# Reading the interface between a minibinder and a receiver domain

A phenylalanine on the target's final helix stood out as the aromatic member of a cluster of isoleucine, valine and leucine side chains. The target was a Cyclic-phosphate processing Receiver domain-containing protein from a marine sediment metagenome, and the binder was a helical minibinder of 88 residues.

Target sequence: MLVFILEDDPVRMEKFIRELSCDEIHHVETVDAGKELLLKNKYDLLLLDHDLGGEQMVDSWKQNTGYQLAKFIPKTQNKDTPCITHTCNPAGADNILSVLPHAIKVPFPSLNIAAIGEFVEQHKQGM

Starting binder sequence: MSEQKRELRRFMGQFLLMMGPNGEKTAFPEDLKIYLEELKEFIESEEEPDEEFTAVFEEVREASKNGELSPELRKKMYEAFKKKVKKM

The predicted pose of the binder on its target:
Amino acid sequence: MLVFILEDDPVRMEKFIRELSCDEIHHVETVDAGKELLLKNKYDLLLLDHDLGGEQMVDSWKQNTGYQLAKFIPKTQNKDTPCITHTCNPAGADNILSVLPHAIKVPFPSLNIAAIGEFVEQHKQGM
Amino acid sequence: MSEQKRELRRFMGQFLLMMGPNGEKTAFPEDLKIYLEELKEFIESEEEPDEEFTAVFEEVREASKNGELSPELRKKMYEAFKKKVKKM
């Protein structure tokens, strides 16, 4: 499984690397880098943080937020790719869901990374 | 697919990712509380009650108050989600 991760926190990224069972991870820390990869590749899973650049509870209209990347995703080959937003920013999560209605919001501290494989499999079955 | 079915599938996915029947770790209590309240509102918004699903949900809610959401109960709830999705 090829996984895309938008995450600027190295501690969270280390946990993804350790606990996520997949073949390959494409990790970016900015929206612009994410747009490039999403145009070039079809992923099996998207993992989106919202607050980037070391800031917390960032307003979604700011250029470097997971919401801005989420608005771009429907314009790419990844429009229907399973998506989890792991942000702890409730407004940011809801804004991402407003443009990606198939996405699932789960705050990172409560995210069971080991269960992600089953989530992706269920999405493929259309359940 | 209907809006209600899509919303139920989101709740099922959230449950799997936060409370997965095979996971040793579950959601932080505050996140679980928010999730259960949102799911309760979804259940109450349905025009036709699903008594079987609601009964299992109430069992989960009661267990969560005591901090005891057993692997068996988590599995029971997940199966209840799958059954409800198939009915819709």

Every structure and binding effect described here was predicted by computer, not measured. Each variant carried one binder mutation and was compared with the parent, meaning the best design at that point.

## The hydrophobic cluster and its neighboring strand

The first variant, L17Y, replaced a leucine on binder helix 1 that nestled among target I84, I104, V106, L111, A115, I116 and F119. Its backbone also hydrogen-bonded to the backbone of target N112.

The thing to know about L17Y is that it greatly weakened the predicted interaction. The binder could no longer be placed reliably, so there were no new contacts to inspect. Tyrosine was probably too bulky for this site, and burying its hydroxyl without a partner would add a further cost.

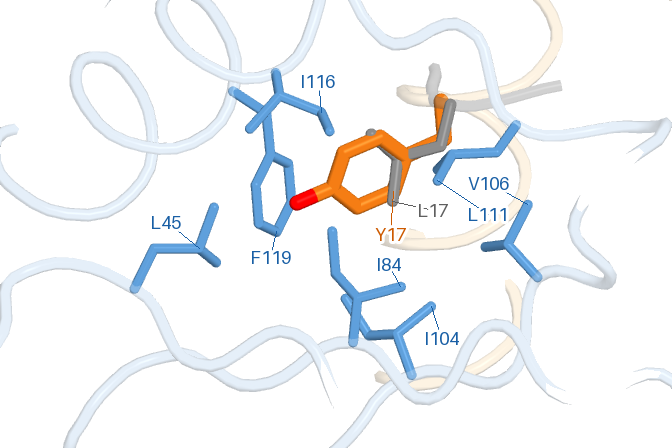
L17Y is shown among target I84, V106, L111, I116 and F119, with the old side chain gray, the new one orange and target residues blue. Here and below, any dashes link polar atoms that lie close in one sampled model; a bond that most other predictions lack is treated as absent in the text.

E38Q removed the charge from a helix 2 glutamate that formed a salt bridge with target K105. Following E38Q, the binder was predicted to bind about as strongly as before, and the parent was retained. Q38 found no lasting partner on the target. The bridge seemed to be worth little, as often happens when water competes for both charges.

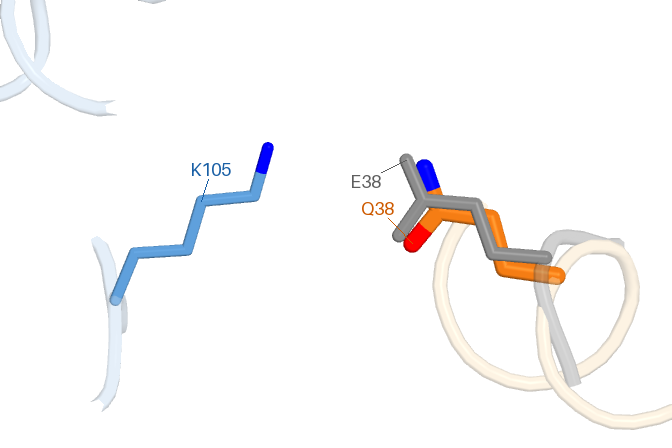
E38Q is shown beside target K105.

R10S shortened a helix 1 arginine that hydrogen-bonded to the backbone of target P101 and lay against target I104. When R10S was modeled, it appeared to impair binding severely. Serine only grazed target A103 and I104. Some contacts formed elsewhere, but binder R9 lost its packing with target G126, and binder L16 left target E118 and F119. Serine was probably too short to reach the backbone that arginine had held.

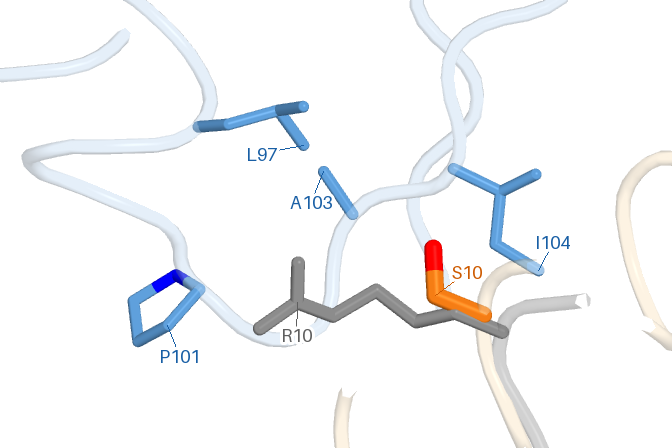
R10S is shown with target L97, P101, A103 and I104.

L17S put a small polar residue in place of the leucine in the cluster around target F119. The change hurt predicted binding badly, and no dependable arrangement of the complex emerged. Serine presumably left the hydrophobic surface unfilled. Read together with tyrosine, it suggested that this position needed both moderate size and nonpolar character.

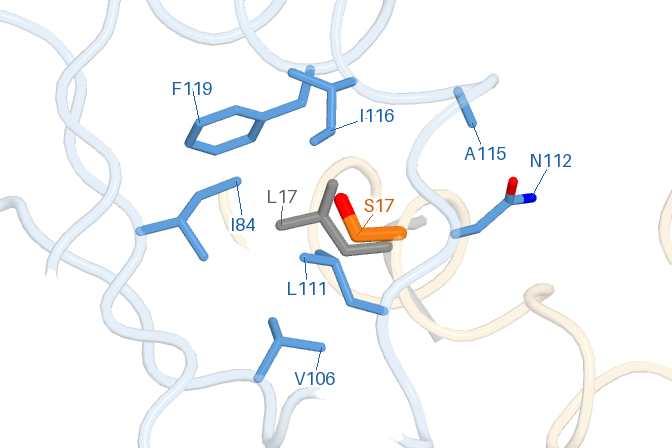
L17S is shown with target I84, V106, L111, N112, A115, I116 and F119.

## The loops at either end of the strand

A27S added a hydroxyl to a binder loop alanine that only brushed target S110. The thing to know here is that the predicted interaction stayed about the same, so the starting design remained the parent. S27 made no persistent contact. Binder F28 let go of target P109 and S110, and binder D31 of target P107, while binder V85 and K86 reached target M127. The gains may have offset the losses.

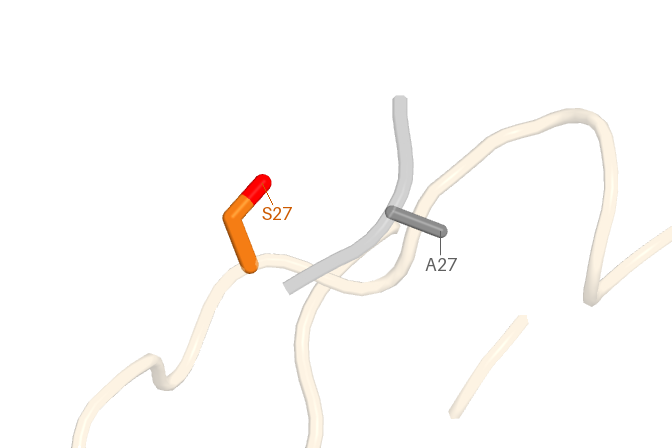
A27S is shown with the old binder laid onto the new pose and no target residue near enough to draw.

R10K exchanged the arginine beside target P101 and I104 for another long, positively charged residue. Following R10K, the binder was predicted to bind more strongly, and this variant became the parent.

Lysine kept the hydrogen bond to the backbone of target P101, while binder L17 lost its contact with target I104. These contacts did not explain the gain. Possibly lysine's compact amino group fitted among the loop's carbonyl oxygens more easily than arginine's broad, flat tip.

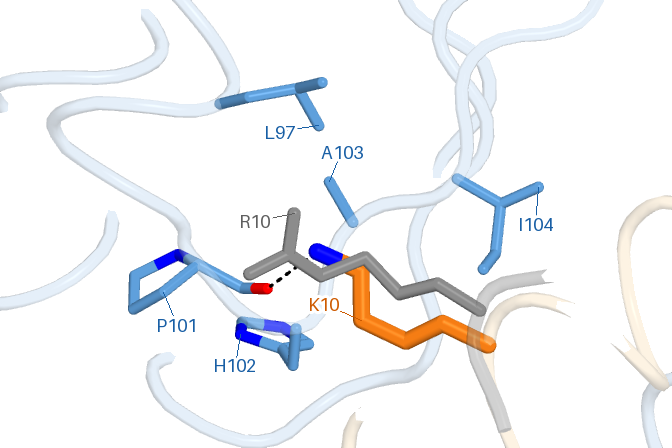
R10K is shown with target L97, P101, H102, A103 and I104.

D31N neutralized a helix 2 aspartate that rested against target P107 and S110 and hydrogen-bonded to the latter. In the model, D31N appeared to impair binding greatly. N31 had no stable target contact, binder F28 lost target P109 and S110, and the bridge from binder E38 to target K105 disappeared. Because asparagine has nearly the same shape as aspartate, the likely cause was the loss of the carboxylate, a stronger hydrogen-bond acceptor than an amide.

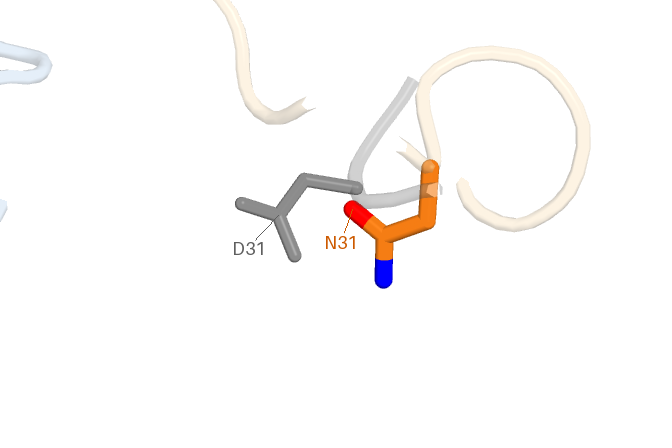
D31N is shown with the old binder superimposed on the new pose and no target residue within drawing range.

Q14M replaced a helix 1 glutamine that lay on target I104 and hydrogen-bonded to the backbone of target K105. The change hurt predicted binding. Methionine still touched I104 but lacked the hydrogen bond. Binder F28 also lost its bond to target S110, and binder D31 its packing with target P107 and S110. The glutamine amide may have held the helix in register along the strand, positioning these neighbors too.

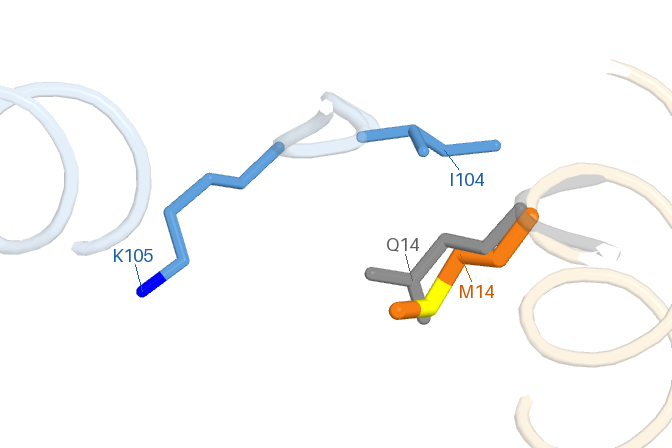
Q14M is shown against target I104 and K105.

K10D reversed the charge of the lysine that bonded to the backbone of target P101. What mattered about K10D was that it sharply weakened the predicted interaction, leaving no trustworthy placement of the binder. Aspartate is short and normally cannot donate a side-chain hydrogen bond, so it was probably a poor partner for backbone carbonyls, which carry partial negative charge themselves.

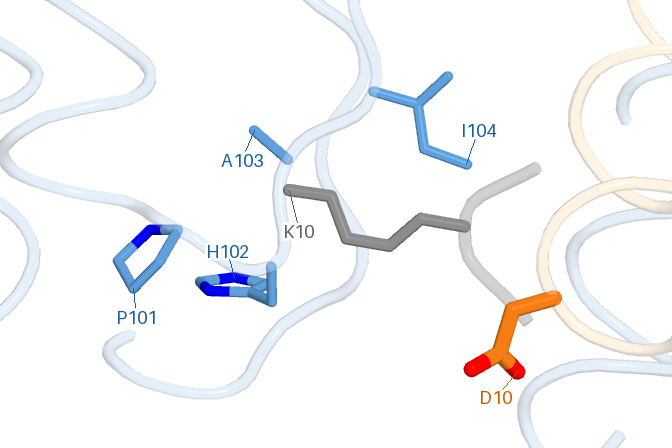
K10D is shown with target P101, H102, A103 and I104.

## The middle of binder helix 1

G13E introduced a long acidic side chain where glycine had made only glancing contact with target F119. Following G13E, the binder was predicted to bind far more weakly. Glutamate pressed against F119 and the binder shifted. Binder L17, M18 and M19 gained contacts, but binder L16 lost target E118 and F119, and binder F28 lost target P109. Having no side chain at position 13 had probably let the helix lie close to the aromatic ring.

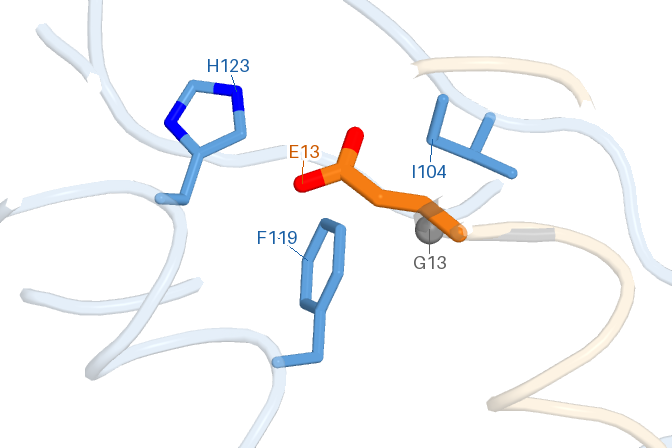
G13E is shown with target I104, F119 and H123.

Q14L put a branched hydrocarbon in place of the glutamine that touched target I104 and bonded to the backbone of target K105. Once modeled, it appeared to impair binding severely. Leucine kept only the I104 contact. Although binder R9 reached target M127, binder F28 lost target P109 and S110, and binder D31 lost target P107. As with methionine, nonpolar contact apparently could not stand in for the hydrogen bond.

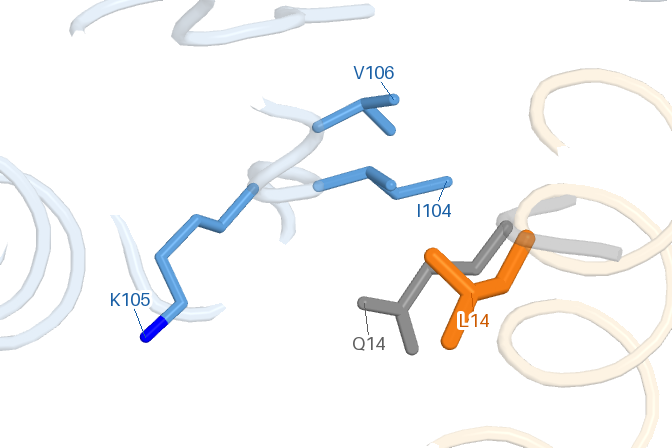
Q14L is shown against target I104, K105 and V106.

L16I moved the branch point of a side chain lying on target A115, E118 and F119. The change was roughly neutral for predicted binding and was not kept. Isoleucine retained E118 and F119 and traded A115 for target Q122, while binder Y78 met target E118. This helical surface seemed able to accept either hydrophobic shape.

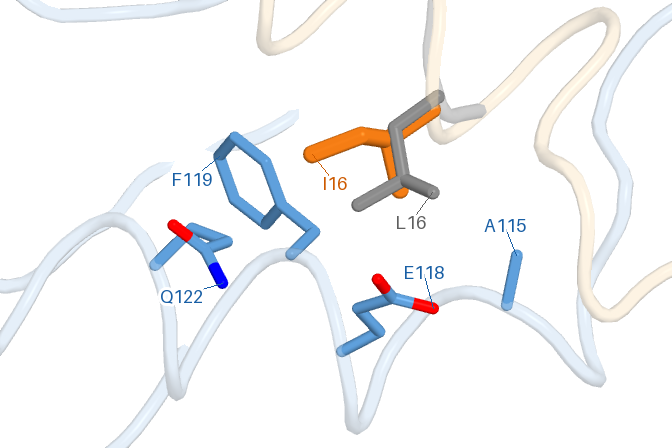
L16I is shown with target A115, E118, F119 and Q122.

M12A trimmed a helix 1 methionine that had no consistent contact with the target. The thing to know about M12A is that it greatly strengthened the predicted interaction, making R10K+M12A the parent.

Alanine itself only skimmed target M127. The gains lay with its neighbors: relative to the previous parent, binder R9 gained a hydrogen bond to the backbone of target G126 and contact with M127, and binder L16 reached target Q122. Removing bulk may have let the target's C-terminal end settle against the binder. A residue can matter through the room it leaves for others.

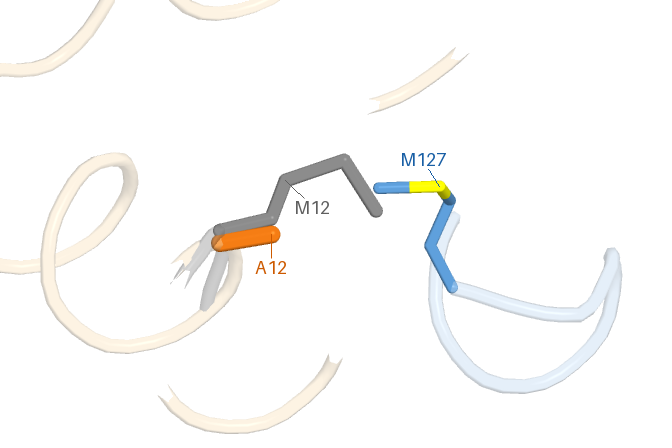
M12A is shown near target M127.

## The rim of the interface

P21G swapped a rigid binder loop proline, in faint contact with target E118, for flexible glycine. Following P21G, predicted binding was about as strong as before, and proline stayed. Glycine lightly touched target A115 and E118, and the bridge from binder E38 to target K105 was lost. Rigidity here apparently contributed little.

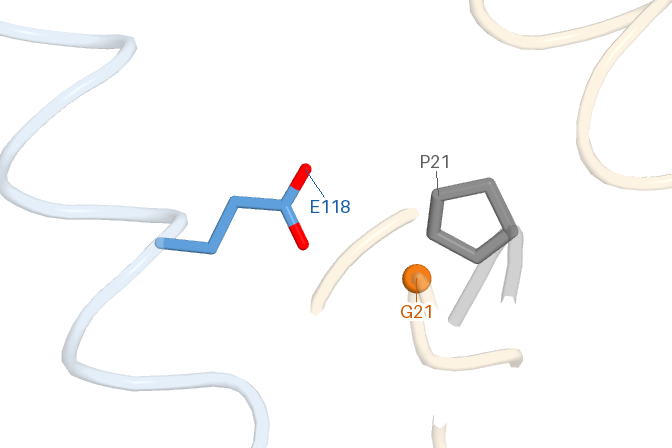
P21G is shown near target E118.

P21K placed a long, positive side chain at that same position near target E118. In the model it appeared to leave binding essentially unaffected, and the parent stood. Lysine merely brushed target N112 and A114, forming no salt bridge with E118. Binder L16 lost target Q122, and binder E38 again lost target K105. The position was probably too peripheral for its chemistry to matter much.

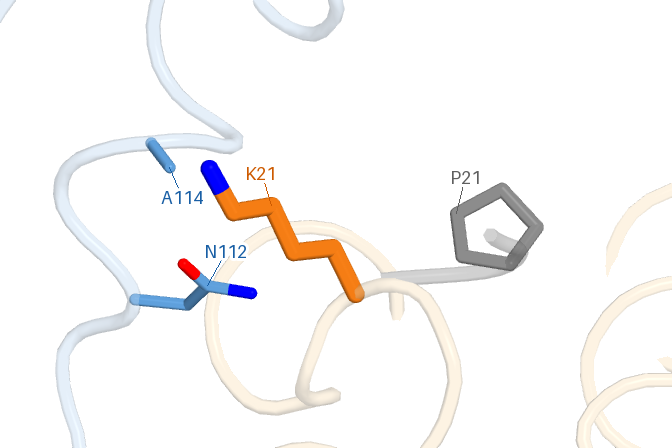
P21K is shown near target N112 and A114, with the old binder laid onto the new pose.

R9I replaced the helix 1 arginine that lay along target G126 and M127 and hydrogen-bonded to the G126 backbone. The change hurt predicted binding greatly. Isoleucine still touched both residues but made no hydrogen bond. Binder K10 also slipped off target I104, and binder L16 off target Q122. Arginine's polar tip had likely secured the target's tail in a way that packing alone could not.

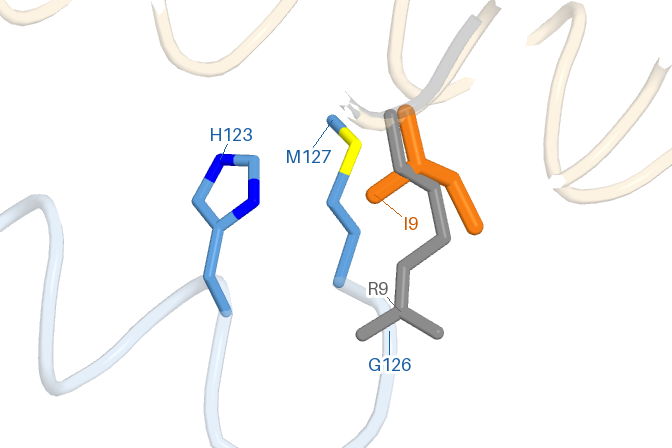
R9I is shown with target H123, G126 and M127.

E24S shortened and neutralized a binder loop glutamate that scarcely reached target N112. The point about E24S is that it left the predicted interaction largely alone, so it was not carried forward. Serine had no regular target partner, and the bridge between binder E38 and target K105 vanished once more. Neither binder glutamate seemed to bear much load.

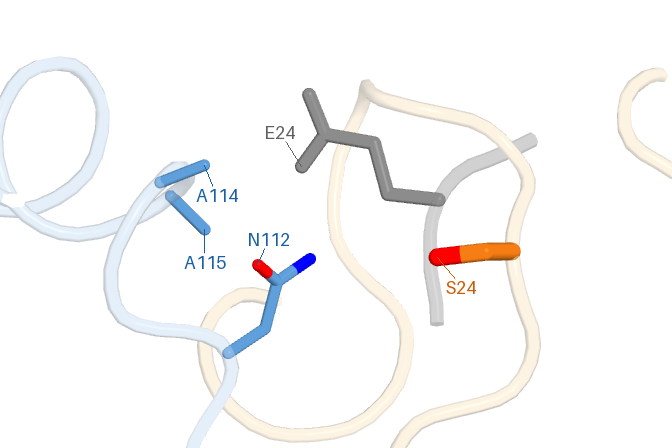
E24S is shown with target N112, A114 and A115.

K10W put a large aromatic residue in place of the lysine, which in this parent bonded to the backbones of target P101 and A103 and leaned on target H102 and I104. Following K10W, the binder was predicted to bind more weakly.

Tryptophan kept the A103 bond and lay against target I104 and K105, but gave up P101. Binder M18 gained target S110, while binder L16 and F28 lost target Q122 and P109, respectively. The indole's single, uncharged donor probably replaced lysine's amino group only in part.

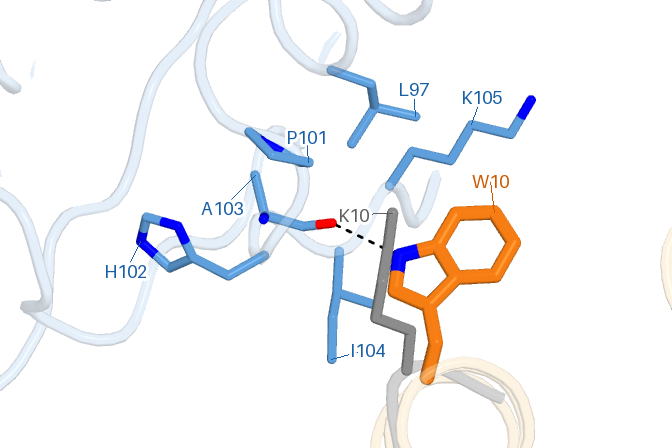
K10W is shown with target L97 and P101 through K105.

R6A truncated a helix 1 arginine in marginal contact with target P101 and H102. When modeled, R6A appeared to leave binding about unchanged, and the parent was kept. Alanine made no sustained target contact, and the arginine had evidently added little.

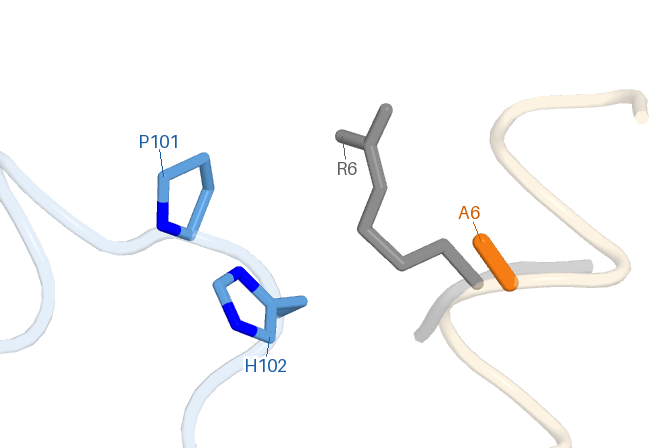
R6A is shown near target P101 and H102.

## The whole interface

The best design overall was R10K+M12A. It was predicted to bind far better than the starting design, and its interface was modeled with confidence.

Final binder sequence: MSEQKRELRKFAGQFLLMMGPNGEKTAFPEDLKIYLEELKEFIESEEEPDEEFTAVFEEVREASKNGELSPELRKKMYEAFKKKVKKM

Alongside helices 1 and 2, binder helix 4 took part: its Y78 hydrogen-bonded to target Q122, and its Y78, K82 and V85 gathered around target M127. Binder K25 sat near the like-charged target K15, a possible repulsion that no variant tested.

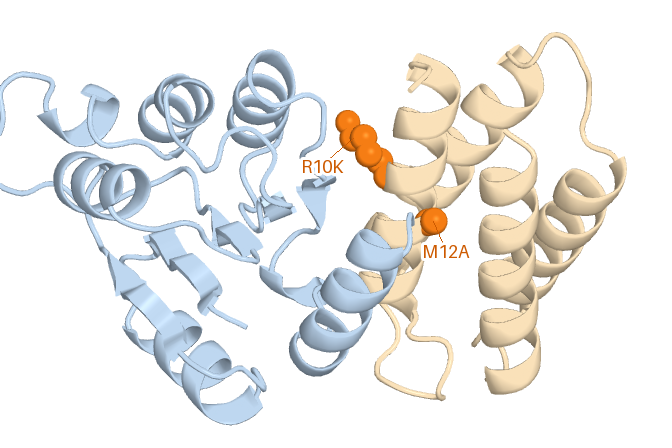
The final complex is shown with the target pale blue, the binder pale orange and the side chains changed by R10K+M12A as orange spheres.

For this target, the predictions favored a medium-sized hydrophobic residue, leucine, at binder position 17, seated among target I84, V106, L111, I116 and F119. Position 16 accepted leucine or isoleucine. Small residues were favored nearby, with alanine at 12 and glycine at 13, probably to allow a close approach.

Around that center, the predictions favored specific hydrogen bonds, mostly to the target's backbone: binder R9 to target G126, binder K10 to target P101 and A103, and binder Q14 to target K105. They also favored aspartate at binder 31, facing target S110. Binder positions 6, 21, 24, 27 and 38 tolerated the substitutions tried.

The predictions argued against tyrosine or serine at binder 17, a long acidic residue at 13, and short, acidic or bulky aromatic residues at 10. They likewise disfavored neutralizing binder D31, or giving up the hydrogen bonds at 9 and 14 for nonpolar contact alone.